Scientist: The target is an RNA polymerase sigma-70 factor from the Bacteroidota/Chlorobiota group.

Target sequence: MRSYTDDQFRAWGRGLLNADAASYAELFDATYDALHRYAMFITHDSASASDILQDVFLKLWQVRHTIDPNRSLKALMYQMVRNYSLNHERQKKRHATEAIVADSSTVGFDNLNDERLDAERLEQKLREWIEEMPSRRREAFMLSRFEGLSHEEIAALMNLAPKTVNNHIVLALQHIRSKLDRYKTE

Starting minibinder sequence: MGKPKPDTSPEELREILRERQKPFRKRYEEDPGLNHAVYVLVREGQEETGSFEELLEWLSRFFSQQ

Folding the sequences together gives this model.
Amino acid sequence: MRSYTDDQFRAWGRGLLNADAASYAELFDATYDALHRYAMFITHDSASASDILQDVFLKLWQVRHTIDPNRSLKALMYQMVRNYSLNHERQKKRHATEAIVADSSTVGFDNLNDERLDAERLEQKLREWIEEMPSRRREAFMLSRFEGLSHEEIAALMNLAPKTVNNHIVLALQHIRSKLDRYKTE
Amino acid sequence: MGKPKPDTSPEELREILRERQKPFRKRYEEDPGLNHAVYVLVREGQEETGSFEELLEWLSRFFSQQ
């Protein structure tokens, strides 16, 4: 998984403070994939996640003068995505009597060799095993393993004690390892 | 990306962002969410390995790290 350094995020933050459009564009291109993944994790709707990302980047530019170069820009952006995504979910619930949550992900099977079919089946199993986790454990696991946030950053984001975040991640890893070990012997 | 300026209106900036977002939006609306994250991981493992058995071991190592 591609990961950008704390120094790179600090450089982008300084650029934003100086209204540097190149830094803003670089930040957008560098972080869009990961932020969209997190918004999609919360909303379960890719179009909603895309709209949330527009709102986050719009807001970030508007409030750029408040960026603290001594604080994590990455953590700020994940907090913004979380807040906008949760607000979206609250609005969706107010309209939910006729709404259908679209599960827009589709992995097609095609007439490929056995190795590709095996990998597609494994991908589906991994998705299922992750979905078996309790919600907070699943979010902490996602943020740690796929988004690369530190346990301290995840704790601040989710309003949990750092020890609680560590316990969630340990248990999530044990769950996936157990399932994967069984899958390898079956 | 178009160039936002300090005085770029919210409407103008939203259009700039919409244009920049188009290739990302297409990709992720076709392969969103948790399936996309797992898809990316498995594909990375496939690129690093030469067989399904090696992919399984690669993933085992990935999920053994904290």

Colleague: All the structures and binding outcomes here are computational estimates, and none has been measured.

Scientist: Assuming the L41R variant were built, would it beat the starting design at binding the target?

Colleague: Probably not; it is predicted to fall short. Leu41, in the binder's second helix, rests on the target's Phe146, whereas arginine lies against the target's Arg2. The pose shifts, and the binder's Tyr39 and Val42 lose the target's Glu123. Giving up a hydrophobic contact for a neighbour of like charge is a plausible cause.

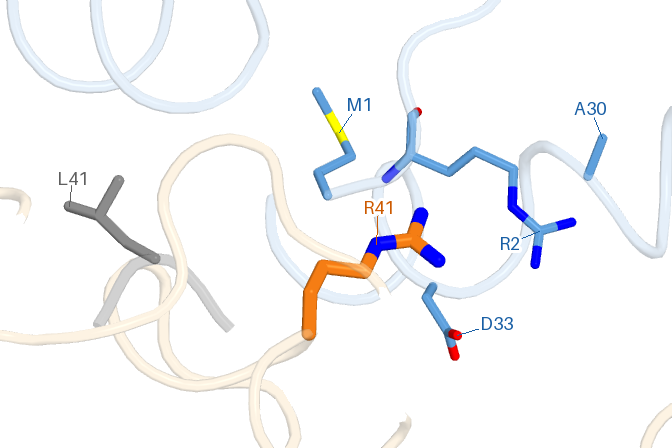
L41R near the target's Met1, Arg2, Ala30 and Asp33, with the old binder laid onto the new pose, the old side chain gray, the new one orange and target residues blue. The close-ups each come from a single predicted structure, whose polar contacts are dashed; a bond that most other predictions lack is treated as absent in the text.

Scientist: I'm thinking about P32G with A37D. Worth it?

Colleague: Probably not; binding is predicted to fall. Loop position 32 makes no consistent contact either way. In the second helix, Asp37 keeps alanine's contacts with the target's Arg37 and Phe146 and adds a salt bridge to that arginine, but sits near the target's Glu147. Charge repulsion or a looser glycine loop could be responsible; the pair doesn't separate them.

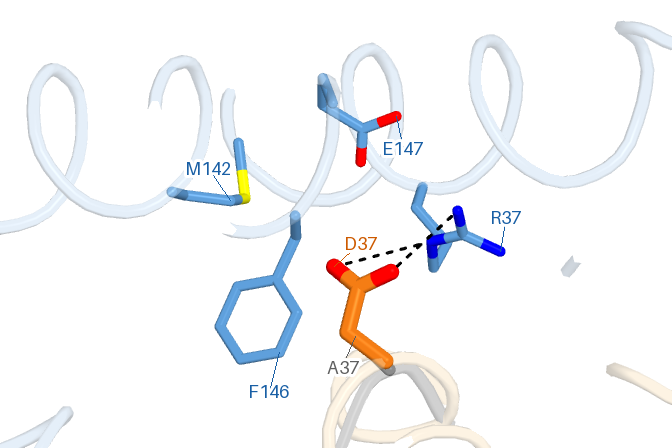
A37D with the target's Arg37, Met142, Phe146 and Glu147.

Scientist: Is the effect of L34Q on affinity positive, negative, or null?

Colleague: Positive, as predicted, so this variant becomes the current lead. Position 34 is in the loop between the binder's first two helices, and neither leucine nor glutamine engages the target consistently. A polar side chain may suit that loop better, but the contacts don't explain the gain.

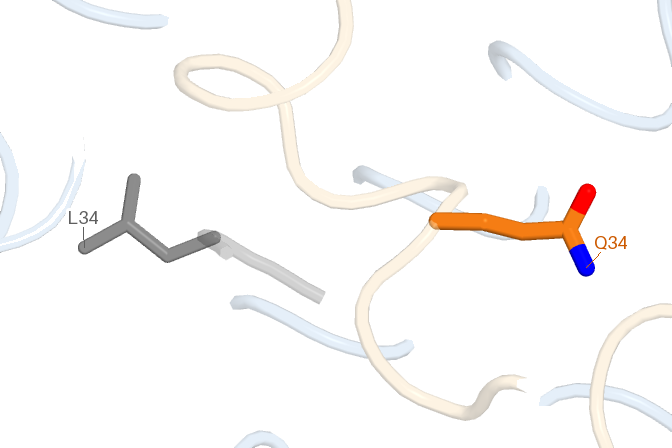
L34Q, with the old binder laid onto the new pose and no target residue close enough to draw.

Scientist: Would an R20W variant bind better than the current lead?

Colleague: Probably not; they're predicted to be even. Arg20, in the first helix, lies against the target's Ala25 and Phe28 and forms a salt bridge with Asp29. Tryptophan keeps the nonpolar contacts and adds the target's Tyr24, but gives up the bridge. Those effects may cancel. The lead keeps arginine.

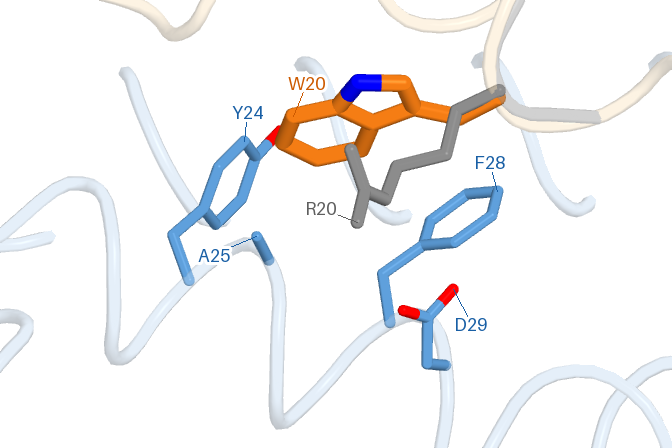
R20W with the target's Tyr24, Ala25, Phe28 and Asp29.

Scientist: Is L17Y worth making?

Colleague: Probably not; weaker binding is expected. Leu17, also in the first helix, nestles among the target's Tyr24, Phe28, Phe57 and Leu58. Tyrosine loses Tyr24 and Leu58 and instead hydrogen-bonds to the backbone of the target's Leu53 and Gln54, while the binder's Gln21 loses its hold on Gln54. This hydrophobic pocket seems to fit leucine better than a longer, polar-tipped ring.

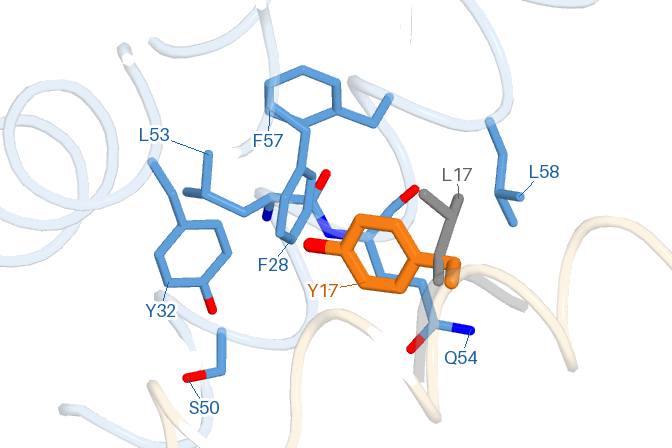
L17Y among the target's Phe28, Leu53, Gln54, Phe57 and Leu58.

Scientist: Does E57I raise affinity, lower it, or leave it alone?

Colleague: It leaves predicted affinity about the same. Glu57, in the third helix, forms a salt bridge with the target's Lys184, and isoleucine makes no lasting contact. The bridge apparently contributes little, as is common when water competes for the charges. The lead stays as it is.

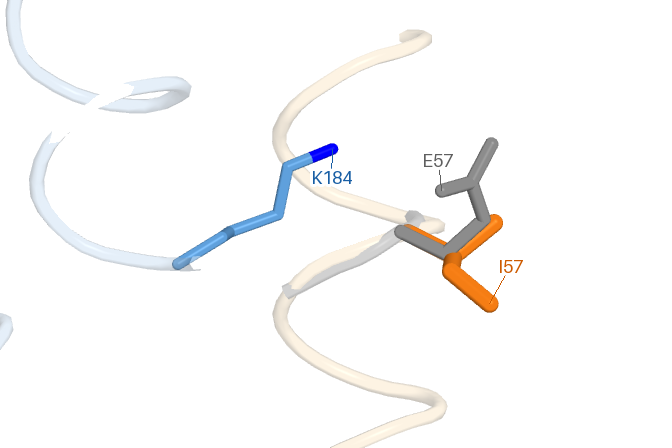
E57I beside the target's Lys184.

Scientist: Suppose R18F and F52E were combined. Would that beat the current lead?

Colleague: Probably not; the prediction is a tie. In the first helix, Phe18 leans on the target's Gln54, which arginine only grazes. In the third, Phe52 lies against the target's Asp118, Ala119, Leu122 and Tyr183. Glutamate loses Ala119 and Leu122 and brings like charge near Asp118, though it hydrogen-bonds to Tyr183. One change could be masking the other, and neither is kept.

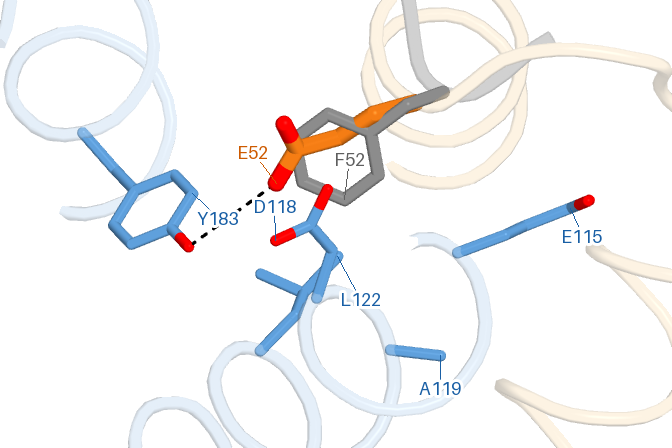
F52E with the target's Glu115, Asp118, Ala119, Leu122 and Tyr183.

Scientist: What about S60N? Worth it?

Colleague: Not for binding; no change is expected. Ser60, in the third helix, hydrogen-bonds to the target's Lys184. Asparagine drops that bond and merely brushes the target's Arg177, Leu180 and Asp181, so the bond looks dispensable. Serine stays.

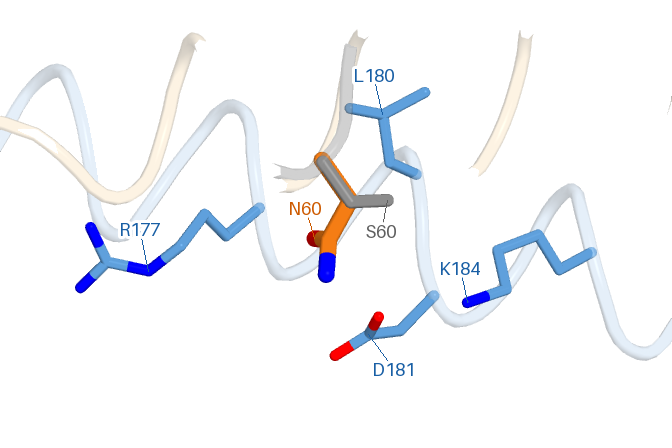
S60N with the target's Arg177, Leu180, Asp181 and Lys184.

Scientist: Is the effect of F52Y positive, negative, or null?

Colleague: Null, by the prediction. Tyrosine keeps the binder's ring against the target's Asp118, Ala119 and Leu122. It loses Tyr183 and trades a backbone hydrogen bond to Glu115 for a packing contact. The hydroxyl seems tolerated without adding anything, and the lead keeps phenylalanine.

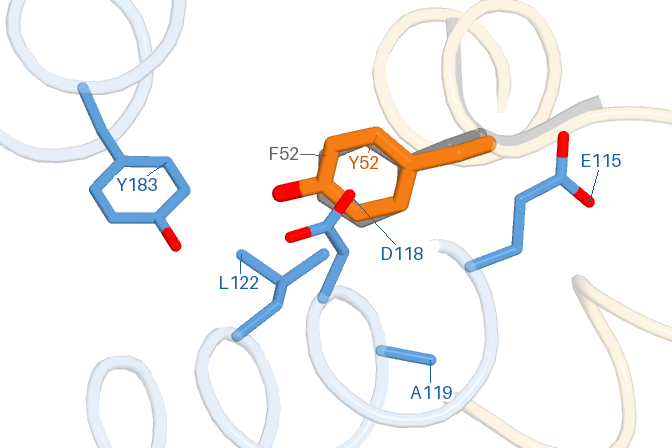
F52Y with the target's Glu115, Asp118, Ala119, Leu122 and Tyr183.

Scientist: If R20W were paired with F24Y, would that variant outdo the current lead?

Colleague: Probably not; their modelled binding is about even. Trp20 again trades the target's Asp29 for Tyr24. One helical turn along, the binder's new Tyr24 retains phenylalanine's contacts with the target's Phe28, Tyr32 and Asp33 and adds hydrogen bonding to Asp29. That may only repay the cost of taking those polar groups out of water. Neither change carries forward.

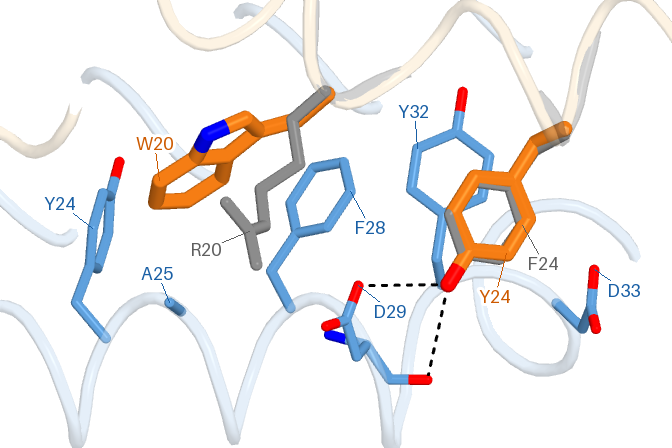
F24Y and R20W with the target's Tyr24, Ala25, Phe28, Asp29, Tyr32 and Asp33.

Scientist: I'm considering D31W together with L41W. Worth it?

Colleague: Probably not; a large drop in binding is predicted. In the lead, the binder's Asp31 is a loop residue with no regular target contact, and Leu41 meets the target's Phe146. With both tryptophans, the complex can't be placed reliably, so there are no new contacts to interpret. Crowding at 41 is conceivable, but either change could be responsible.

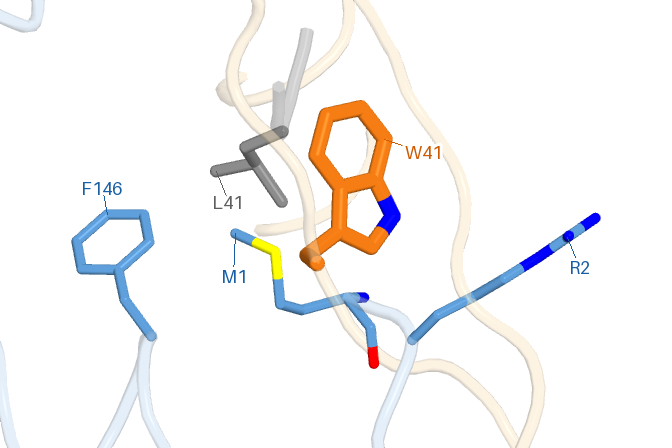
L41W near the target's Met1, Arg2 and Phe146, with the variant laid onto the earlier design's pose.

Scientist: Which way does E44Q move affinity, if at all?

Colleague: Neither way, according to the prediction. Glu44, in the second helix, touches the target's Met1 and hydrogen-bonds to its backbone. Glutamine loses the packing but keeps the bond, suggesting that the charge isn't needed. The lead is unchanged.

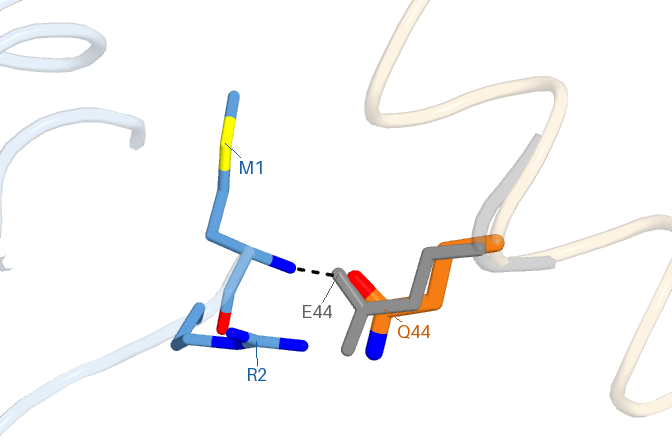
E44Q with the target's Met1 and Arg2.

Scientist: Would a P4V variant beat the current lead?

Colleague: Probably not; they're expected to bind alike. Pro4, in the binder's opening loop, sits against the target's Ala21, Tyr24 and Trp61. Valine keeps the aromatic contacts but loses Ala21, while the binder's Met1 settles onto the target's Tyr24, Ala25 and Phe28. Either small nonpolar residue seems to serve, and proline stays.

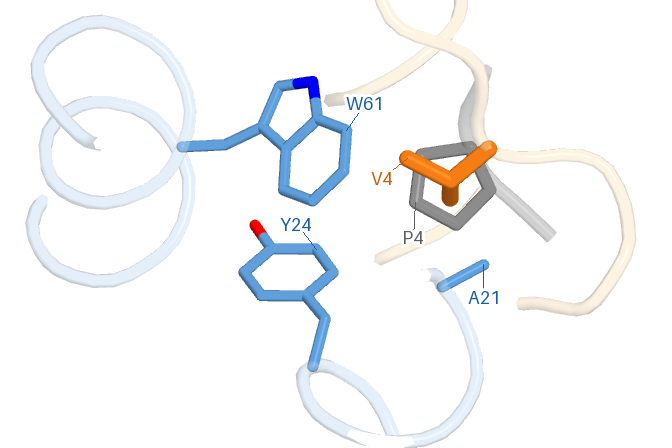
P4V with the target's Ala21, Tyr24 and Trp61.

Scientist: How about L41M with S60P? Worth trying?

Colleague: Probably not; predicted binding declines. Met41 preserves leucine's contact with the target's Phe146. Pro60 exchanges serine's bond to the target's Lys184 for contact with Leu180. Further along, the binder's Phe62 loses the target's Arg145, and Phe63 loses Leu173. Proline lacks the backbone hydrogen a helix needs, so it may distort this end, though methionine can't be cleared.

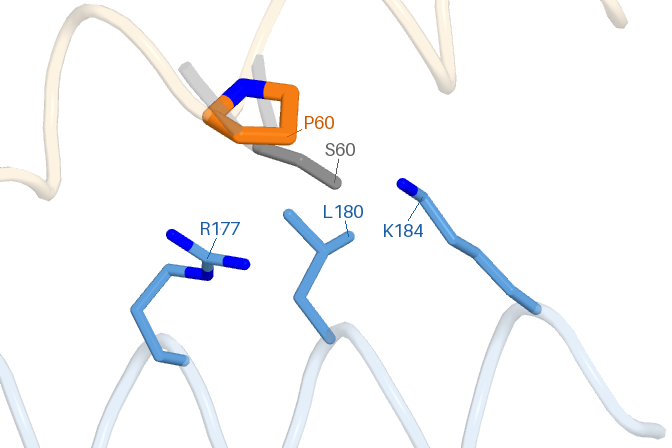
S60P with the target's Arg177, Leu180 and Lys184.

Scientist: Taken together, are G33E and N35S positive, negative, or null for affinity?

Colleague: Null, as computed. Both lie in the loop before the second helix. Glu33 forms a salt bridge with the target's Arg127, which glycine hardly reaches, but also approaches the negative Glu123. Ser35 gives up asparagine's hydrogen bonds to the target's Arg37 and the backbone of Asp33, and touches Met40 instead. Gains and losses may balance; neither change is adopted.

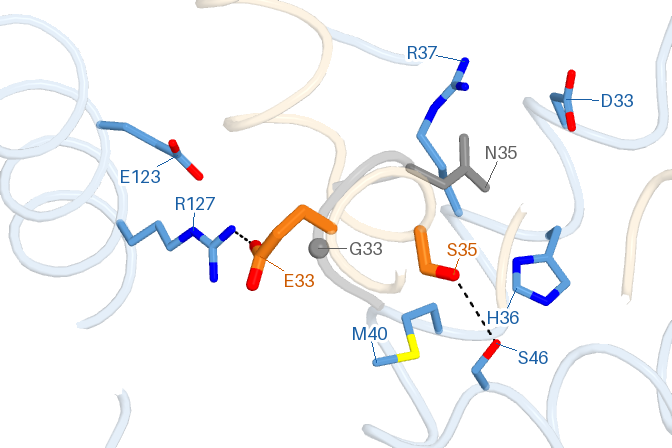
N35S and G33E with the target's Asp33, Arg37, Met40, Glu123 and Arg127.

Scientist: Assuming S60K were built, would it bind better than the current lead?

Colleague: Probably not; they're predicted to be level. Lysine lies along the target's Arg177 and Leu180, and its backbone hydrogen-bonds to Arg177. The target's Lys184 loses its links to binder positions 56, 57 and 60. This part of the interface seems able to swap contacts at little cost. Serine remains.

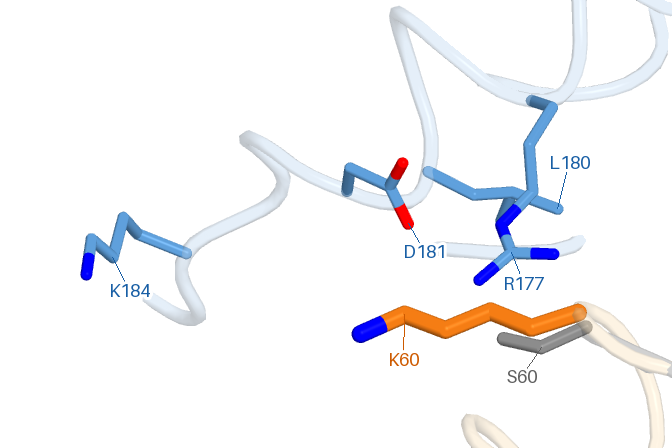
S60K with the target's Arg177, Leu180, Asp181 and Lys184.

Scientist: I'm thinking about R20W with N35T. Worth it?

Colleague: Probably, yes. A gain in binding is predicted, and this variant becomes the current lead. Trp20 covers the target's Tyr24, Ala25 and Phe28 at the cost of the Asp29 bridge. Thr35 replaces asparagine's bonds to the target's Asp33 and Arg37 with packing against His36 and Met40. Since R20W alone is neutral, threonine appears to tip the balance, perhaps through its methyl group. It never appears without Trp20, though, so the gain may need both.

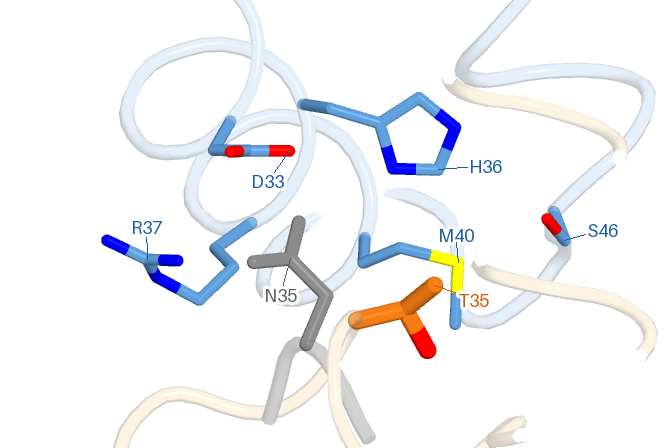
N35T with the target's Asp33, His36, Arg37, Met40 and Ser46.

Scientist: Which design comes out best overall?

Colleague: The one carrying R20W, L34Q and N35T. It is predicted to bind far better than the starting design, with a confidently modelled interface.

Final sequence: MGKPKPDTSPEELREILREWQKPFRKRYEEDPGQTHAVYVLVREGQEETGSFEELLEWLSRFFSQQ

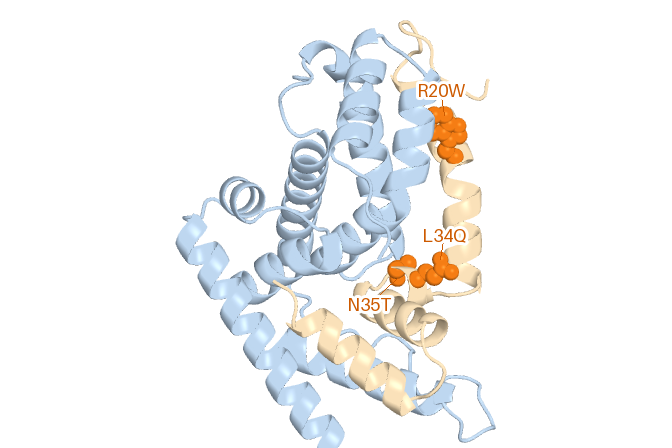
The whole final complex, with the target pale blue, the binder pale orange and side chains that differ from the start as orange spheres.

Scientist: So what does this target want from a binder?

Colleague: The predictions favor nonpolar coverage of two regions. One is the target's patch around Tyr24, Phe28, Tyr32, Phe57, Leu58 and Trp61. It takes a small nonpolar residue at binder position 4, leucines at 13 and 17, and aromatic rings at 20, 24 and 28, with the binder's Gln21 and Arg27 supplying polar contacts.

The other includes the target's Leu122, Leu126, Phe141, Phe146, Leu173 and Tyr183, met by the binder's Val38, Leu41, Phe52, Leu56, Leu59 and Phe63. Many of these binder positions are never varied, so their importance is inferred from contacts. In the loop between the first two helices, the predictions favor glutamine at 34 and, alongside Trp20, threonine at 35.

They argue against tyrosine at 17 and arginine at 41. Tryptophan or methionine at 41, aspartate at 37 and proline at 60 are suspect too, as are their partner changes, but only from paired variants. Positions 44, 57 and, proline aside, 60 look tolerant. An extra salt bridge or hydrogen bond is not enough in itself to raise predicted affinity here.